Engineer: The target is a putative auto-transporter adhesin head GIN domain-containing protein from Flavobacteriales.

Target sequence: MKKYALYFLLLLLLGSCGISEDCFKGNGNQVTQSFPISGFTKIKVYNGIGLVVKEGPNYEVNVTTSDNILDKIDIGLTGENGEMLVVKDNSTCNIARDYGQTTVYITIPDGTISTFPLIQELELHSKTEQKIQSEGILHSPIVRLFSLGDDGDEAGTSDFYIHIDNNQFVVESNTVSNFYINGHCNEMLLNFYFGNGRFYGDELLAENIKLFHRGSNDMMVFPIQKIEGTIYATGNVILKNVPPIVNVEEVYTGRIIY

Starting minibinder: DDDDDDLEEVFEVLEKNAEKFADLFFDVPVDEAFKAFLGYVKKNKDDSDYEKLFDDFAKEAKKYKKKGNIQDFVDKYKN

Computed backbone of the complex, before any changes:
Amino acid sequence: MKKYALYFLLLLLLGSCGISEDCFKGNGNQVTQSFPISGFTKIKVYNGIGLVVKEGPNYEVNVTTSDNILDKIDIGLTGENGEMLVVKDNSTCNIARDYGQTTVYITIPDGTISTFPLIQELELHSKTEQKIQSEGILHSPIVRLFSLGDDGDEAGTSDFYIHIDNNQFVVESNTVSNFYINGHCNEMLLNFYFGNGRFYGDELLAENIKLFHRGSNDMMVFPIQKIEGTIYATGNVILKNVPPIVNVEEVYTGRIIY
Amino acid sequence: DDDDDDLEEVFEVLEKNAEKFADLFFDVPVDEAFKAFLGYVKKNKDDSDYEKLFDDFAKEAKKYKKKGNIQDFVDKYKN
Repeated sequence: MKKYALYFLLLLLLGSCGISEDCFKGNGNQVTQSFPISGFTKIKVYNGIGLVVKEGPNYEVNVTTSDNILDKIDIGLTGENGEMLVVKDNSTCNIARDYGQTTVYITIPDGTISTFPLIQELELHSKTEQKIQSEGILHSPIVRLFSLGDDGDEAGTSDFYIHIDNNQFVVESNTVSNFYINGHCNEMLLNFYFGNGRFYGDELLAENIKLFHRGSNDMMVFPIQKIEGTIYATGNVILKNVPPIVNVEEVYTGRIIY
Repeated sequence: DDDDDDLEEVFEVLEKNAEKFADLFFDVPVDEAFKAFLGYVKKNKDDSDYEKLFDDFAKEAKKYKKKGNIQDFVDKYKN
């Protein structure tokens, strides 16, 4: 046992050279660490961090990354009631590492045990270029996806791959993020405040859709009962099904495409 | 025309405050809330300070939200 401790100590000493050491770290070995974090209903991930969310009986929070940078991954709860899990990579830069090396795997409660009820409003916030995805179907009655940049805050550029079967699904975006969404919802709110991202919901059966579309690129949707709202810019809304009620104002050049 | 000018200024404010706007009007379609803010701007033309207009609009909206009647606030201004 002492010889392994000595080898480990020697390895630590060899790794202490150089300014901006994080910039030149290679990929190392992939490791996974569990974190005993629970109680959140909102998740925010920053640059270099991908997100996989699934449902299960208990909270689980696992980070898979390089053993070289694991100690630079900052993960914790924020908000007045600890409602938001935040994951950041505090490494200073990356010249030598492969893109997308860090993923956080999160299990959220599915409501099968009373101690951890189903999250009523799940929020997924991207401040990253890495994928945001579900594993399996999300059933939280409200699911909101955020890809926003404001003054004084970072903007995400993630693509989102989410499967839902729920009551309300909401997208809040002003970036370049694309959204690939499948399943069913009773109500969908698509709010593209700005940007050139796209929405691919051709396999998302949405009973009612409400639009605020000021994006420059297209939304592809499958409304069942109604689509309503306003297209303000150049982005179109392509209907994969024509519902009985279409009540969409077209302010500029963007159109409903039948 | 005056409506077109107000629209662009309101969009600029919305771009800077998108998270705050989305959070405040969670229970309302954003298009309705946006039209309410545009209506608020038209009723309160204190030229050149659309950021202050948004701040005042948001403060009033929060009062309605605490009472559980944010839709009444939206209806007040979206005409």

How does the binder sit?

Analyst: All structures and binding effects here are computed, not measured. Two binder helices and their connecting loop lie across the target's strands and loops. Binder Phe11, Leu14, Val30 and Phe34 cover an aromatic patch formed by target Tyr193, Phe212 and Tyr232. Binder Glu15, Glu19 and Lys35 form salt bridges with target Arg214, Lys127 and Glu249, respectively. This design is our first template.

Engineer: Could mutating binder leucine 7 to valine boost binding?

Analyst: No, predicted binding falls sharply, with no reliable placement on the target. Leu7, in helix 1, has no steady target contact, so the interface doesn't explain this. Valine suits helices less well and may disturb the fold.

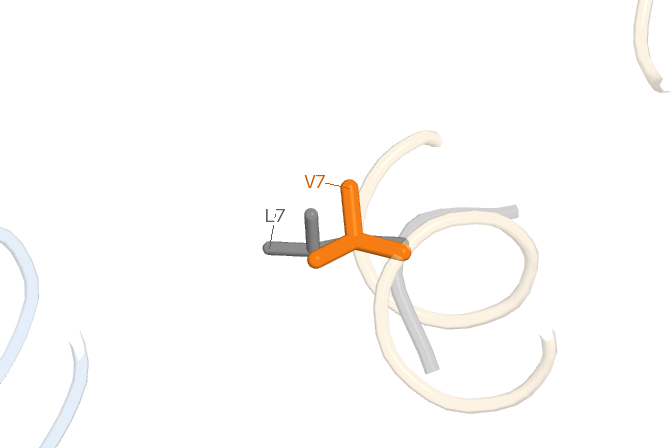
Leucine 7 to valine, with no target residue near enough to draw; close-ups show old side chains gray, new ones orange and target residues blue. Each close-up shows one of several predicted models, with close polar atoms joined by dashes; the text follows the consensus of the predictions, so the two can differ.

Engineer: Is binding enhanced by phenylalanine 25 to lysine with lysine 52 to glutamate?

Analyst: Yes, enhanced in the prediction, and this variant becomes the template. Phe25, in helix 1, had no stable target contact, whereas Lys25 bridges to target Glu121 and Glu123 despite nearby Lys42. Position 52, in helix 3, stays off the interface. The bridges plausibly help, though neither mutation is tested alone.

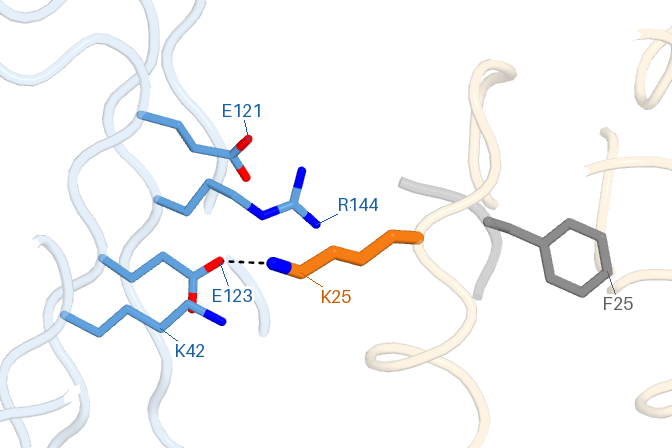
Phenylalanine 25 to lysine, with target Lys42, Glu121, Glu123 and Arg144.

Engineer: Asparagine 17 to tyrosine plus proline 29 to tryptophan: good idea or bad?

Analyst: Bad idea; predicted binding drops. In the binder's loop, Trp29 keeps proline's contact with target Lys210 and adds Leu211, Glu228 and Gly229. But in helix 1, Tyr17 loses asparagine's faint contact with target Asp150, and binder Ala18 and Glu19 lose their backbone hydrogen bonds to it. The extra surface apparently doesn't compensate.

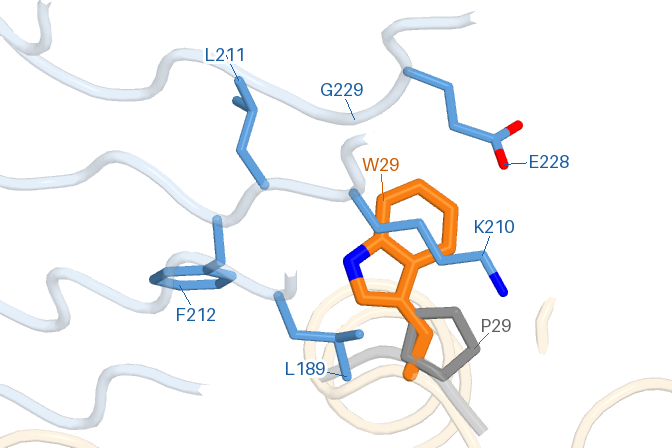
Proline 29 to tryptophan, with target Lys210, Leu211, Glu228 and Gly229.

Engineer: With asparagine 17 to tyrosine, alanine 22 to valine and aspartate 31 to tyrosine, is binding tightened or loosened?

Analyst: Greatly loosened, by the look of the prediction, which finds no dependable arrangement. Ala22 rested against target Glu172, and Asp31, in helix 2, hydrogen-bonded to target Thr230 and Tyr232. Bulkier residues may not fit there, but the three effects can't be separated.

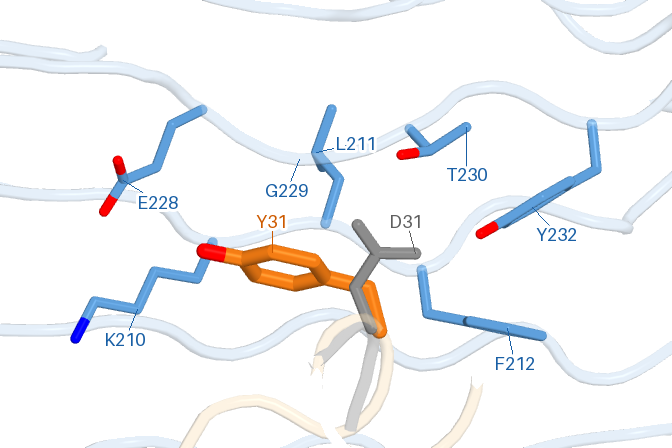
Aspartate 31 to tyrosine, overlaid on the template's pose near target Phe212, Thr230 and Tyr232.

Engineer: Could asparagine 17 to histidine with proline 29 to tyrosine boost binding?

Analyst: No, it is predicted to weaken binding. His17 still grazes target Asp150 and Tyr29 still meets Lys210, so the contacts offer no explanation. Proline's rigidity may help shape the binder's loop.

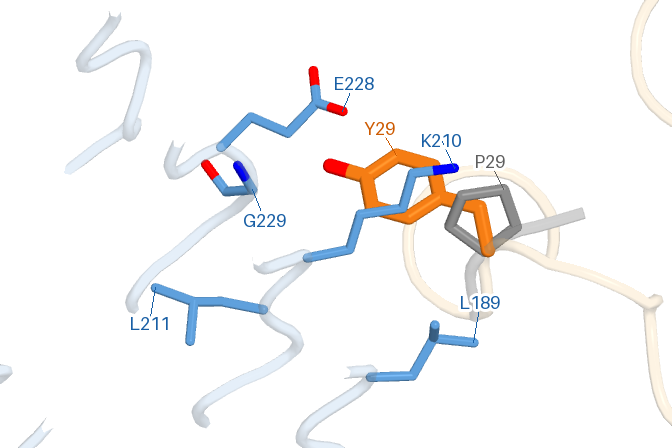
Proline 29 to tyrosine, with target Leu189, Lys210 and Leu211.

Engineer: Is binding enhanced by leucine 14 to arginine with glutamate 19 to tyrosine?

Analyst: No, it is predicted to be much diminished, and the docking becomes uncertain. Arginine puts a charge where Leu14 nestled against target Tyr193 and Phe212, while tyrosine cannot reproduce Glu19's salt bridge with target Lys127. Either could be costly.

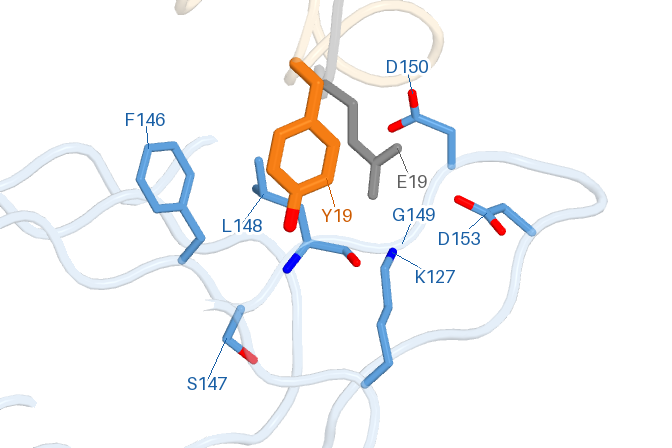
Glutamate 19 to tyrosine, overlaid on the template's pose near target Lys127, Leu148 and Asp150.

Engineer: Lysine 25 to tyrosine and lysine 35 to methionine: good idea or bad?

Analyst: Bad idea; expected binding drops steeply, and no convincing complex emerges. Lys25 paired with target Glu121 and Glu123. Lys35, in helix 2, paired with Glu249 and hydrogen-bonded to Thr230. Neutral replacements can't form those salt bridges, a plausible cause.

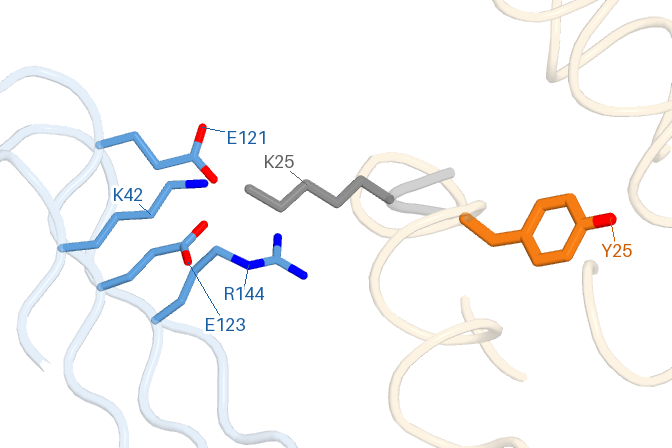
Lysine 25 to tyrosine, overlaid on the template's pose near target Glu121 and Glu123.

Engineer: With glutamate 15 to tryptophan, is binding tightened or loosened?

Analyst: Loosened, going by the prediction. Trp15 still leans on target Phe194 but gives up the salt bridge with Arg214. That suggests negative charge matters more than aromatic bulk at this spot on helix 1.

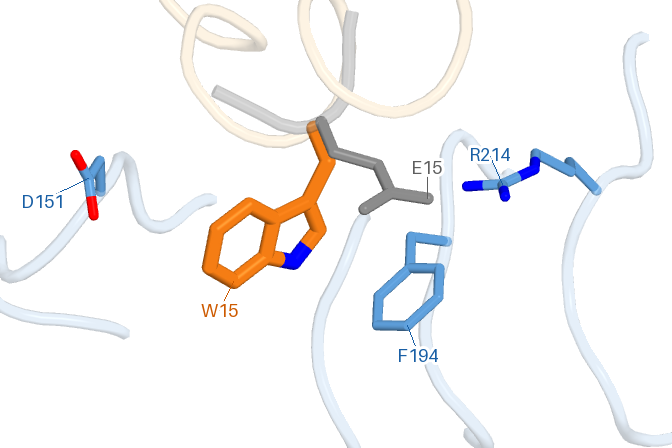
Glutamate 15 to tryptophan, with target Asp151, Phe194 and Arg214.

Engineer: Could alanine 18 to proline, proline 29 to glycine and valine 30 to serine boost binding?

Analyst: No, modelled binding falls, and the binder shifts. Ser30, in helix 2, gains hydrogen bonds to target Asn191 and Tyr193, but Gly29 only brushes Lys210. Pro18 touches Leu148 and loses alanine's backbone hydrogen bond to Asp150. Binder Glu19 also loses target Lys127. Proline within a helix and glycine in the loop may both unsettle the backbone.

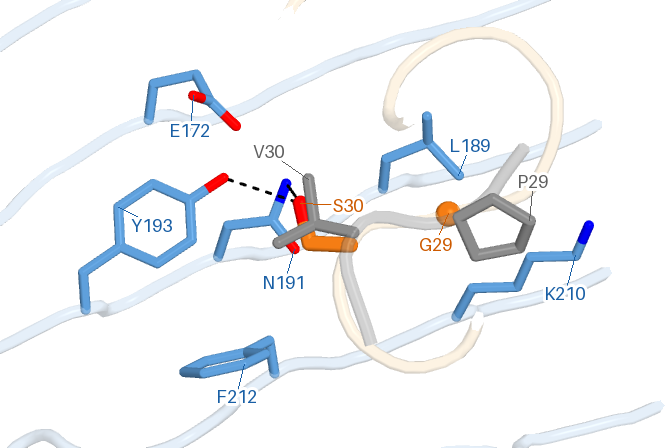
Valine 30 to serine and proline 29 to glycine, with target Asn191, Tyr193, Lys210 and Phe212.

Engineer: Is binding enhanced by phenylalanine 11 to tyrosine, leucine 14 to methionine and lysine 20 to arginine?

Analyst: No, strongly diminished in the model, with no trustworthy binding position. In helix 1, Phe11 lay against target Arg214 and Tyr232, Leu14 sat on the aromatic patch, and Lys20 only skimmed Asp150. The patch may need an exact fit, though no single mutation can be blamed.

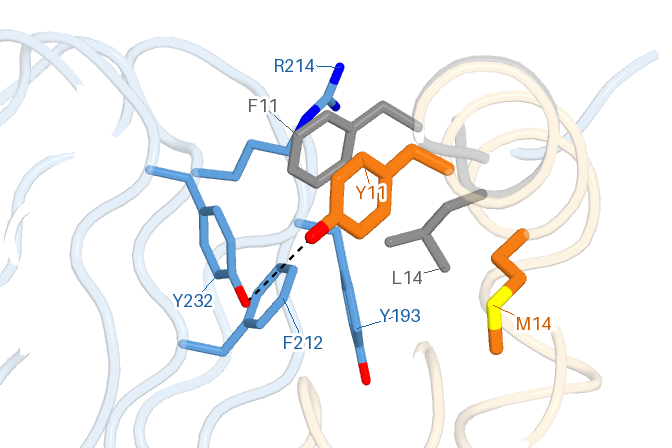
Phenylalanine 11 to tyrosine and leucine 14 to methionine, with target Tyr193, Phe212, Arg214 and Tyr232.

Engineer: Glutamate 15 to aspartate: good idea or bad?

Analyst: Good idea; predicted affinity rises, and this becomes the template. Asp15 gives up contact with target Phe194 but keeps the Arg214 salt bridge and gains a backbone-to-backbone hydrogen bond with Asp151. The shorter acid may let the backbones approach while preserving the charge pair tryptophan lost.

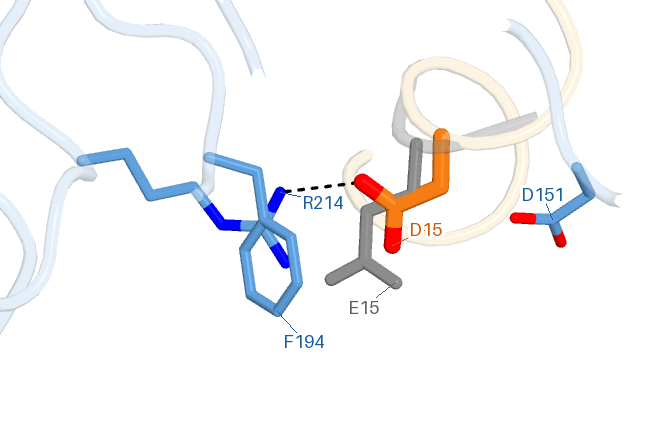
Glutamate 15 to aspartate, with target Asp151, Phe194 and Arg214.

Engineer: With glutamate 12 to aspartate, phenylalanine 26 to arginine and valine 30 to alanine, is binding tightened or loosened?

Analyst: Tightened, the prediction suggests, so all three enter the template. In the loop, Phe26 had no lasting target contact. Arg26 bridges to target Glu121 and Glu123 and makes a backbone hydrogen bond with Arg144, despite the positive charges of Arg144 and Lys42. Binder Lys25 now pairs with target Glu172. Ala30 keeps Asn191 and Tyr193 but loses Phe212, and position 12 stays off the interface. The new charge network may explain the gain, but it isn't isolated.

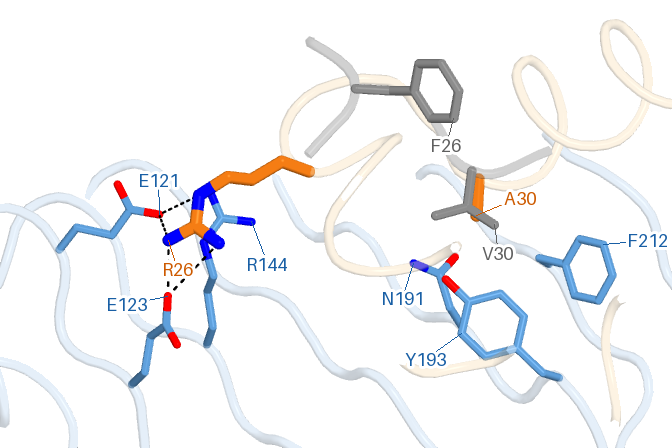
Valine 30 to alanine and phenylalanine 26 to arginine, with target Glu121, Glu123, Arg144, Asn191 and Tyr193.

Engineer: Could arginine 26 to lysine boost binding?

Analyst: No, it is predicted to weaken binding greatly. Lys26 holds target Glu121 and Arg144 but loses Glu123, and binder Asp15 loses its backbone bond to target Asp151. Arginine's broad guanidinium group seems better able to span both glutamates, so charge alone appears insufficient.

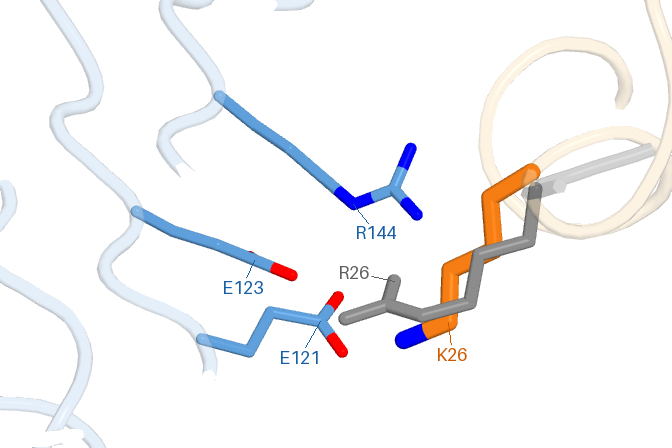
Arginine 26 to lysine, with target Glu121, Glu123 and Arg144.

Engineer: Is binding enhanced by asparagine 17 to arginine with phenylalanine 21 to aspartate?

Analyst: No, the computed binding is much diminished. Arg17 merely grazes target Asp150, as asparagine did. Phe21, in helix 1, lay against target Tyr193, and Asp21 loses that contact. The binder shifts, and its Leu14 leaves the aromatic patch. Losing the ring may undermine that hydrophobic cluster.

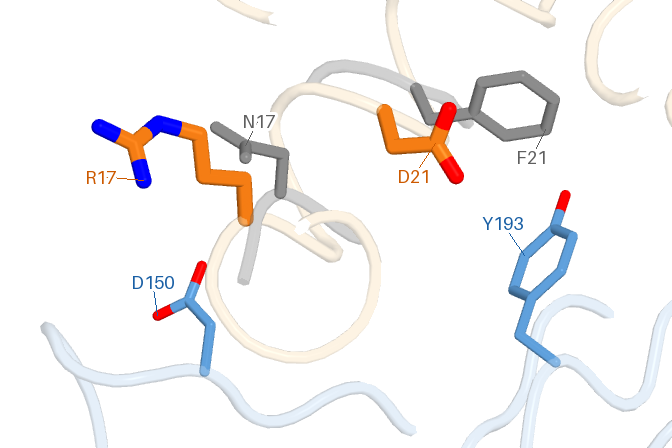
Asparagine 17 to arginine and phenylalanine 21 to aspartate, with target Asp150 and Tyr193.

Engineer: Alanine 18 to valine: good idea or bad?

Analyst: Neither, really. Predicted binding holds about steady, and the template stays. Val18 gains contact with target Leu148 and Tyr193, but backbone hydrogen bonds to Asp150 and Asp151 disappear. The gains and losses seem to cancel.

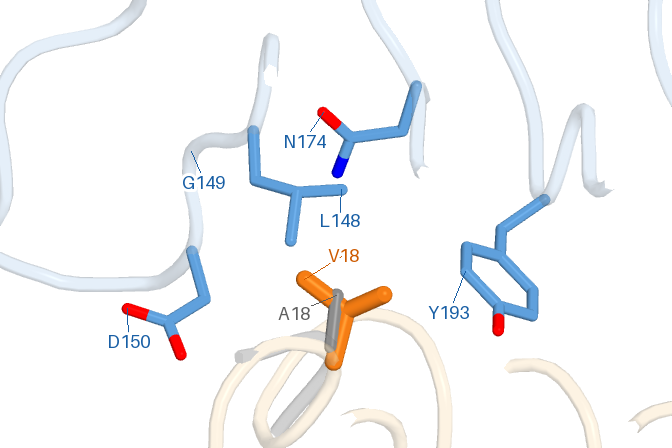
Alanine 18 to valine, with target Leu148, Asp150 and Tyr193.

Engineer: Which design comes out best?

Analyst: The one carrying Asp12, Asp15, Lys25, Arg26, Ala30 and Glu52. It is predicted to bind far better than the start, with a confidently modelled interface.

Final sequence: DDDDDDLEEVFDVLDKNAEKFADLKRDVPADEAFKAFLGYVKKNKDDSDYEELFDDFAKEAKKYKKKGNIQDFVDKYKN

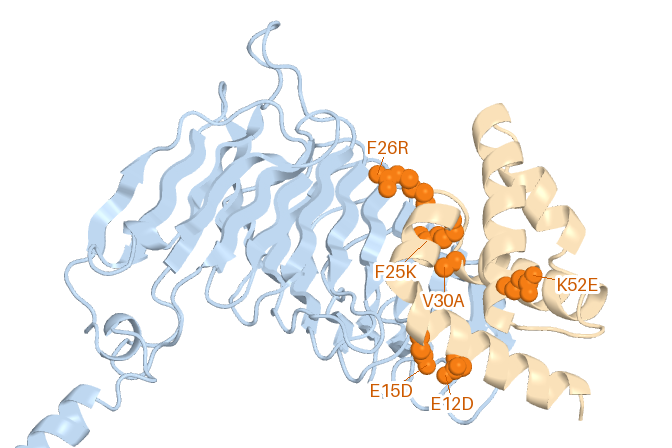
The final complex, with the target pale blue, the binder pale orange and side chains that differ from the start as orange spheres.

Engineer: So what does this target want from a binder?

Analyst: The predictions favor a hydrophobic center surrounded by matched charges. Binder Phe11, Leu14, Phe21 and Phe34 cover target Tyr193, Phe212 and Tyr232, with small Ala30 alongside. The clearest preferences, from single mutations, are aspartate at 15 facing target Arg214 and arginine at 26 spanning target Glu121 and Glu123. The best design also pairs binder Glu19, Lys25 and Lys35 with target Lys127, Glu172 and Glu249, while binder Asp31 hydrogen-bonds to target Thr230 and Tyr232.

The predictions disfavor valine at 7, even though it lies off the interface. With less certainty, because those mutations come in groups, they also argue against putting charges in the hydrophobic center, neutralizing the lysines at 25 and 35, and replacing Pro29 or Asn17.